Substitutions in a minibinder against RNA polymerase subunit sigma-24

The target was RNA polymerase subunit sigma-24 from Pseudonocardiaceae.

Target sequence: MKDKDAAFVEFVRAKHRHVRRTAFLLCGDWHLAEDLAQATLLKLYRSWSRAQRADSVDAYWRKVLVRTVIDHRRPMKRGEKPVAELPDLPDVEVEPGHGVDVQRALATLPPGQRAAVVLRYWEDQSVTQTAKLLKCSEGTVKSQCARGLAALRRELEGVPAKGGVA

Starting binder: SKEKKKRRKEFKKDLKDILKLYKRFGDDPEIVKILTMMLKRLLPEKDISIEEAEEVFKELEEEFGDSAKEFKEEFKEFWKKIN

Nothing was measured in a lab: every structure was predicted, and every effect was judged from the modelled interface.

1. The first variant was E45K, a charge reversal in the binder's second helix, where the glutamate had no consistent contact with the target. The substitution was predicted to be neutral, so the starting sequence remained the working design. The lysine found no lasting partner either, which probably explains the indifference.

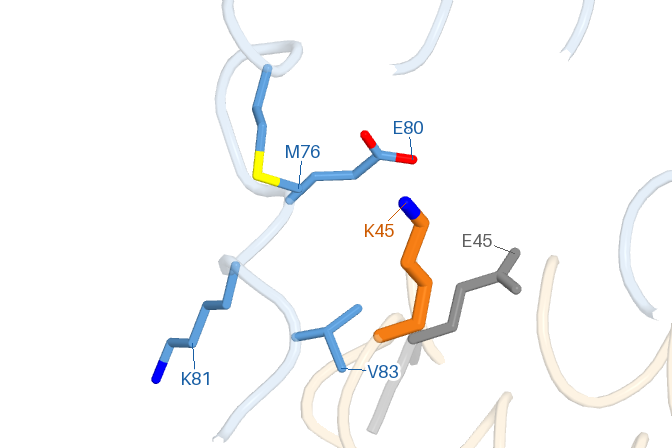
E45K is shown with target M76, E80, K81 and V83, the old side chain in gray, the new one in orange and the target's residues in blue. Only one of the repeated predictions is pictured each time, with dashes for its possible hydrogen bonds; the text counts only contacts that most of the models share.

2. R41Y, also in helix 2, replaced an arginine that formed a salt bridge with target D35 and rested against A39. Predicted binding was much stronger, and this became the working design. The tyrosine gave up the salt bridge but lay against target A39 and L42. An aromatic ring presumably suited that nonpolar patch better than a flexible, charged chain.

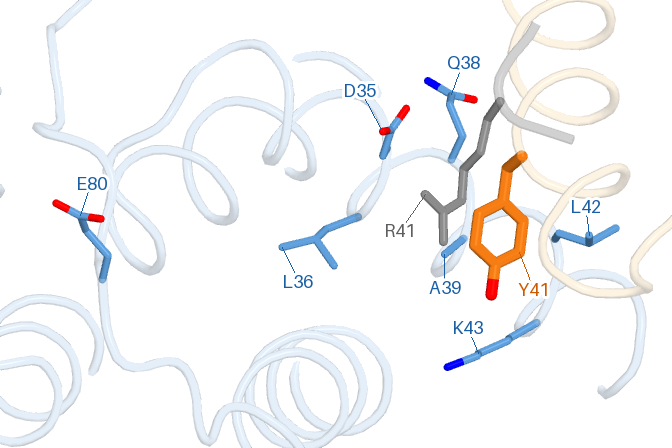
R41Y is shown with target D35, Q38, A39, L42 and K43.

3. In helix 1, R24H changed an arginine that had paired with target D3 at the start, but now only grazed K2, D5 and A6. The variant was predicted to bind far more weakly and was dropped. It could not be placed reliably on the target. A short, mostly uncharged histidine may serve this acidic stretch poorly, although such faint contacts hardly account for so large a loss.

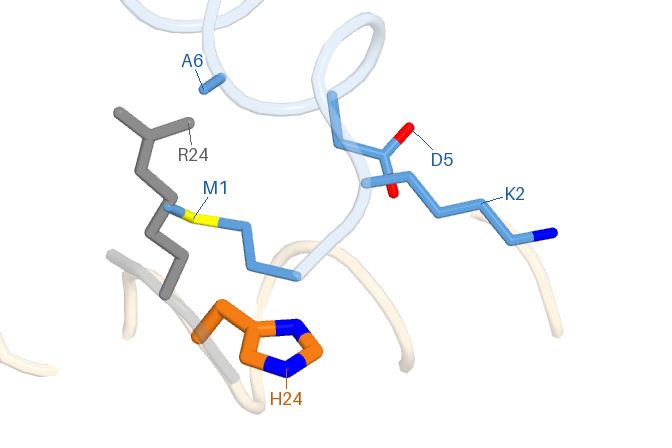
R24H appears with target M1, K2, D5 and A6.

4. L21N put a polar amide in place of a helix 1 leucine that nestled against target D5, F8 and Y45. The predicted effect was strongly negative, and the leucine stayed. No dependable binding arrangement emerged. Asparagine is costly to remove from water and was probably a poor partner for the two aromatic rings.

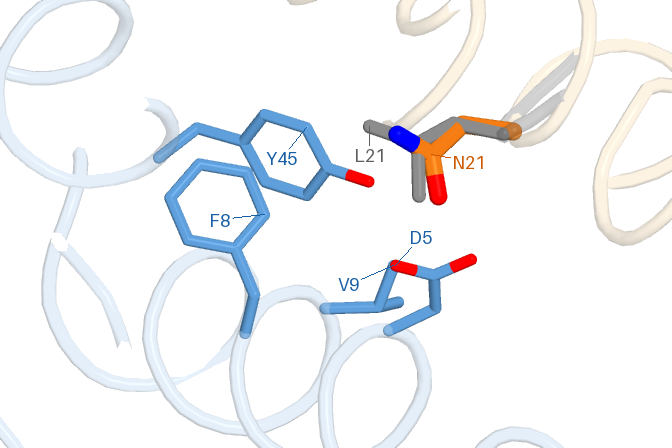
L21N is overlaid on the earlier design's pose, with target D5, F8, V9 and Y45.

5. M38L exchanged one hydrophobic residue for another in helix 2, where methionine touched target F8, L41 and L42. Predicted binding was weaker, so methionine was retained. The leucine met target Q38 and L42 but missed F8 and L41. Elsewhere, binder Y41 gained contact with target Q38, while binder E30 lost its packing against target H16. The longer, unbranched methionine probably reached farther into the hydrophobic patch.

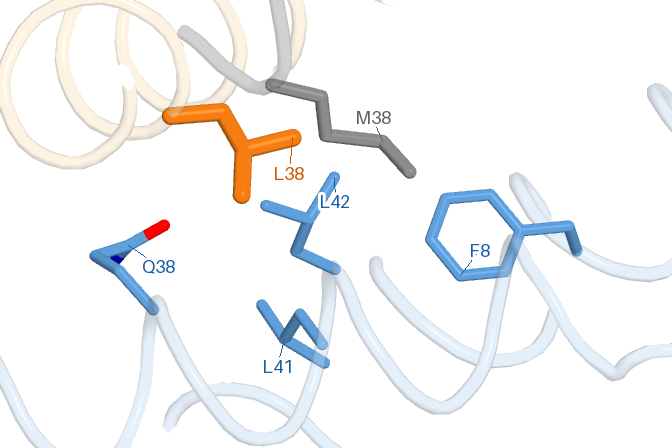
M38L is shown with target F8, Q38, L41 and L42.

6. Next came K40L, at a helix 2 lysine that formed a salt bridge with target D35. This variant was expected to be a much weaker binder and was set aside. Its position on the target was uncertain. Leucine cannot pair with a carboxylate, and with binder R41 already gone, D35 may have been left without a countercharge.

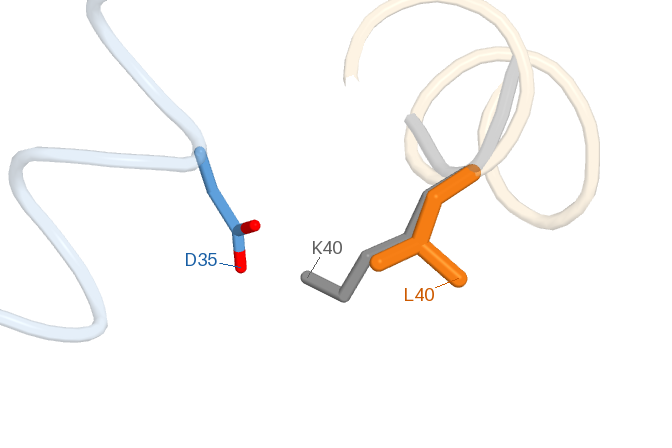
K40L is overlaid on the earlier design's pose, with target D35.

7. E30Q removed the charge from a helix 2 glutamate that leaned on target H16, hydrogen-bonded to it and made a salt bridge with R17. The substitution was predicted to be deleterious and was not kept. Glutamine lost those interactions and merely brushed target V12 and R13. Since the two side chains are similar in size, the charge was probably what mattered.

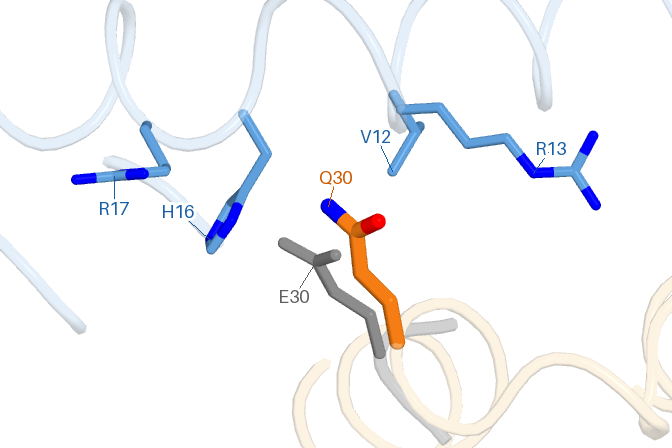
E30Q appears with target V12, R13, H16 and R17.

8. D17E lengthened a helix 1 aspartate that sat against target Y45, preserving its charge. Predicted binding was far weaker, and the working design stood. The modelled complex was too uncertain to read contacts from. Perhaps a larger acidic side chain was hard to accommodate beside the ring.

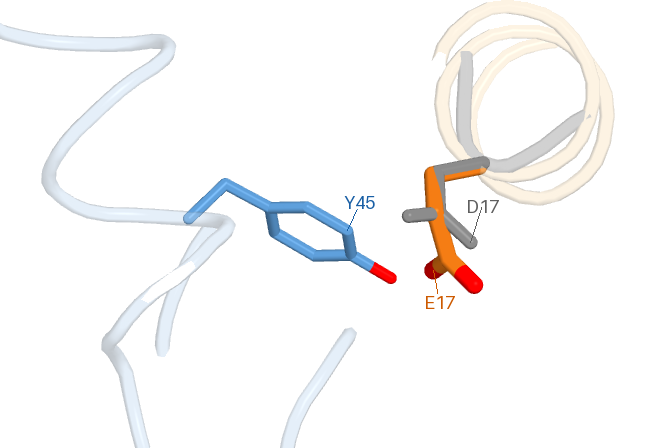
D17E is overlaid on the earlier design's pose, with target Y45.

9. At the same position, D17G removed the side chain that touched target Y45. The variant was predicted to bind more tightly and became the working design, now carrying R41Y and D17G. Glycine made only glancing contact with Y45. Together with the glutamate result, this suggested that bulk or negative charge was a burden here, enough to outweigh glycine's usual cost in a helix.

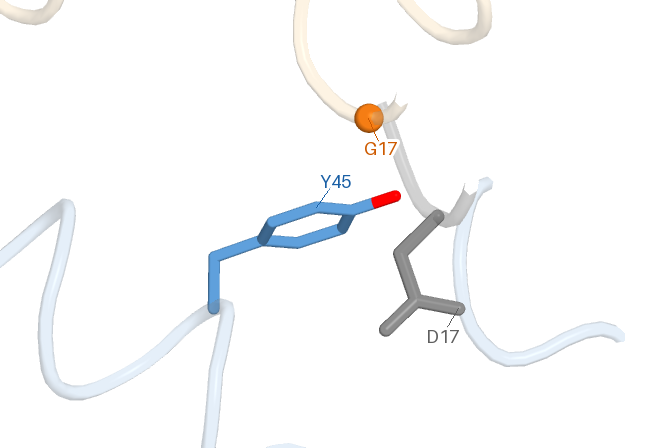
D17G is shown with target Y45.

10. I34V trimmed a helix 2 isoleucine that lay against target V12 and H16. Predicted binding was essentially unchanged, and isoleucine stayed. Valine kept both contacts, and binder I31 picked up one with target V12. The smaller branched side chain apparently did the same job.

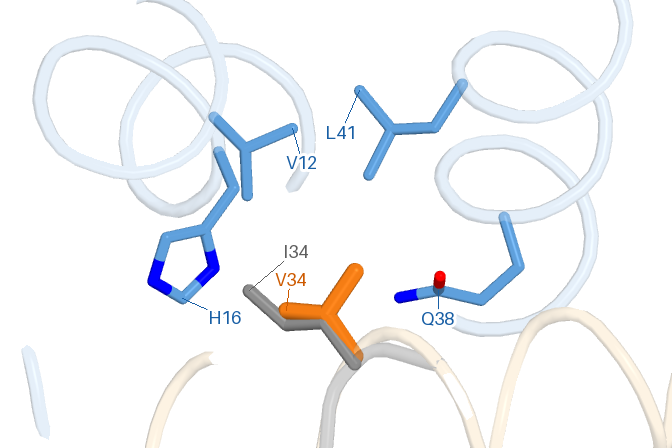
I34V appears with target V12, H16, Q38 and L41.

11. K20T replaced a helix 1 lysine that only skimmed target D5. The predicted effect was neutral, and the substitution was not carried forward. Threonine touched D5 just as lightly, so the lysine's charge had probably contributed little.

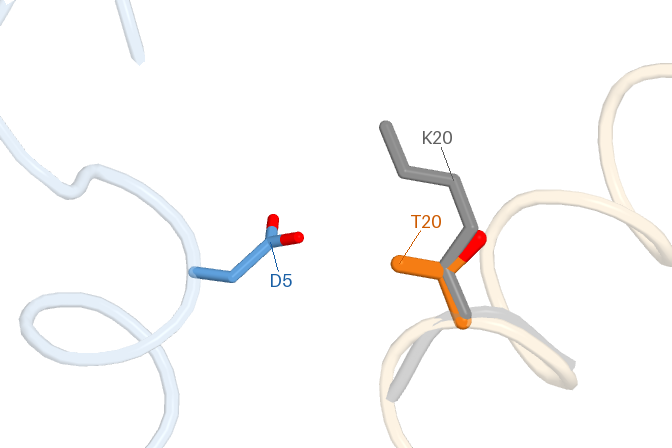
K20T is shown with target D5.

12. With F25I, a branched aliphatic chain replaced a helix 1 ring that covered target D5, A6 and V9. The variant was expected to be a far weaker binder and was discarded. It had no well-defined placement on the target. Hydrophobicity alone seemed insufficient, perhaps because isoleucine lacks the ring's broad, flat face.

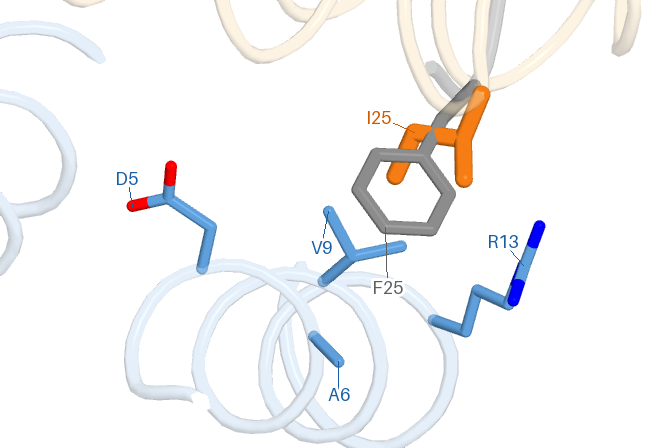
F25I is overlaid on the earlier design's pose, with target D5, A6, V9 and R13.

13. D14Q altered the helix 1 aspartate that formed a salt bridge with target R46. This was predicted to be strongly deleterious, so aspartate remained. Glutamine still lay against R46 and hydrogen-bonded to it. The likely lesson is that a neutral hydrogen bond could not stand in for the charge pair.

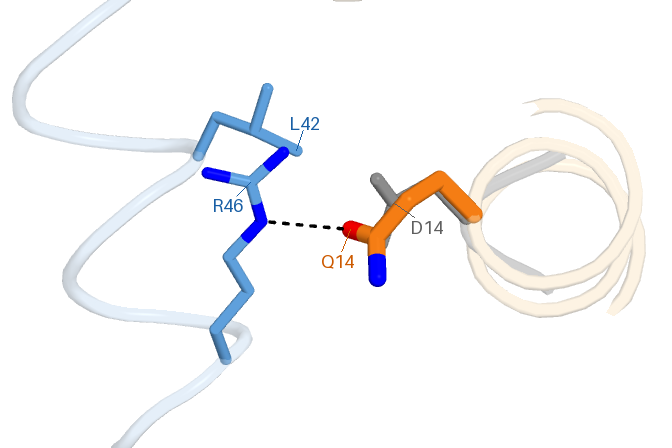
D14Q appears with target L42 and R46.

14. F25L returned to the binder phenylalanine over target D5, A6 and V9. Predicted binding was much weaker, and the ring was kept. Again no trustworthy complex emerged. Leucine is comfortable in helices, so its failure alongside isoleucine pointed to the ring's size and shape as the missing features.

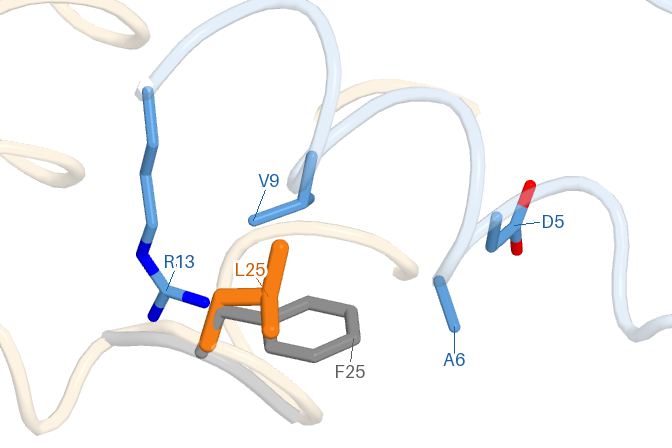
F25L is overlaid on the earlier design's pose, with target D5, A6, V9 and R13.

15. L21A cut the binder leucine that met target D5, F8 and Y45 down to a methyl side chain. The variant was predicted to bind much more weakly and was rejected. Its binding geometry was unresolved. Alanine adds no polar group, so both this loss and that with asparagine plausibly reflected missing hydrophobic bulk.

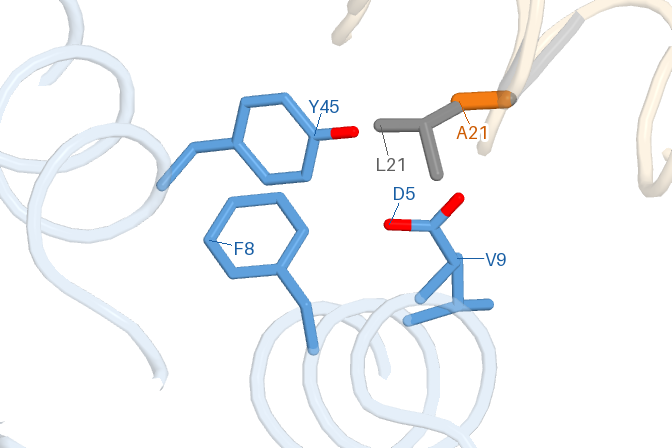
L21A is overlaid on the earlier design's pose, with target D5, F8, V9 and Y45.

16. K33E reversed the charge of a helix 2 lysine with no persistent target contact. The predicted effect was positive, and the substitution joined the working design. Glutamate had no regular partner either, so the contacts did not explain the gain.

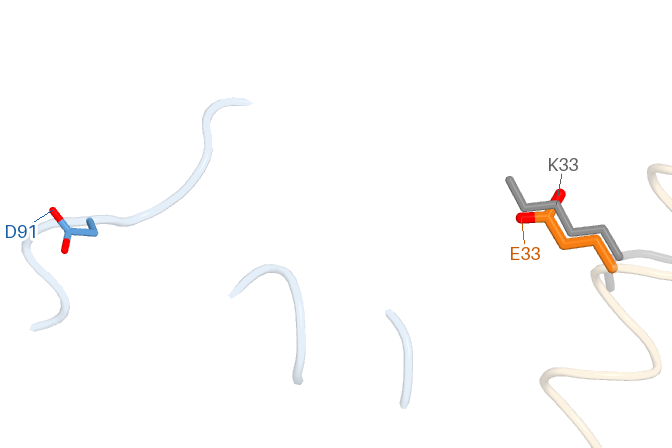
K33E is shown with target D91.

The best design overall combined D17G, K33E and R41Y. It was predicted to bind far more tightly than the starting binder, with a confidently modelled interface.

Final binder: SKEKKKRRKEFKKDLKGILKLYKRFGDDPEIVEILTMMLKYLLPEKDISIEEAEEVFKELEEEFGDSAKEFKEEFKEFWKKIN

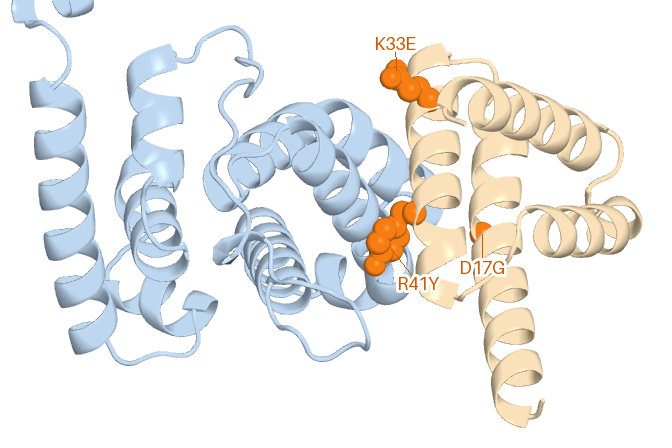
The whole final complex is shown with the target in pale blue, the binder in pale orange and the substitutions D17G, K33E and R41Y as orange spheres.

For this target, the predictions favored a hydrophobic core spread across two binder helices. On helix 1, that meant leucine at 21 against target F8 and Y45, and phenylalanine at 25 over target A6 and V9. On helix 2, it meant a long, flexible methionine at 38 against target L41 and L42, and tyrosine at 41 against target A39 and L42. Position 34 accepted isoleucine or valine. Binder I31, M37 and L42 also made contact but were never varied.

Around that core, the predictions favored complementary charges: binder D14 with target R46, binder E30 with target R17, binder K40 with target D35 and, less consistently, binder R24 with target D3. Binder D28 paired with target R13 but went untested. Binder E45 paired with target R46 in the final complex, though reversing its charge at the start had made no predicted difference. Glycine was preferred to either acid at 17, and glutamate to lysine at 33.

The changes to avoid, by these predictions, were neutralizing positions 14, 24, 30 or 40, making 21 small or polar, trading the ring at 25 for an aliphatic chain, putting leucine at 38, and lengthening the acid at 17.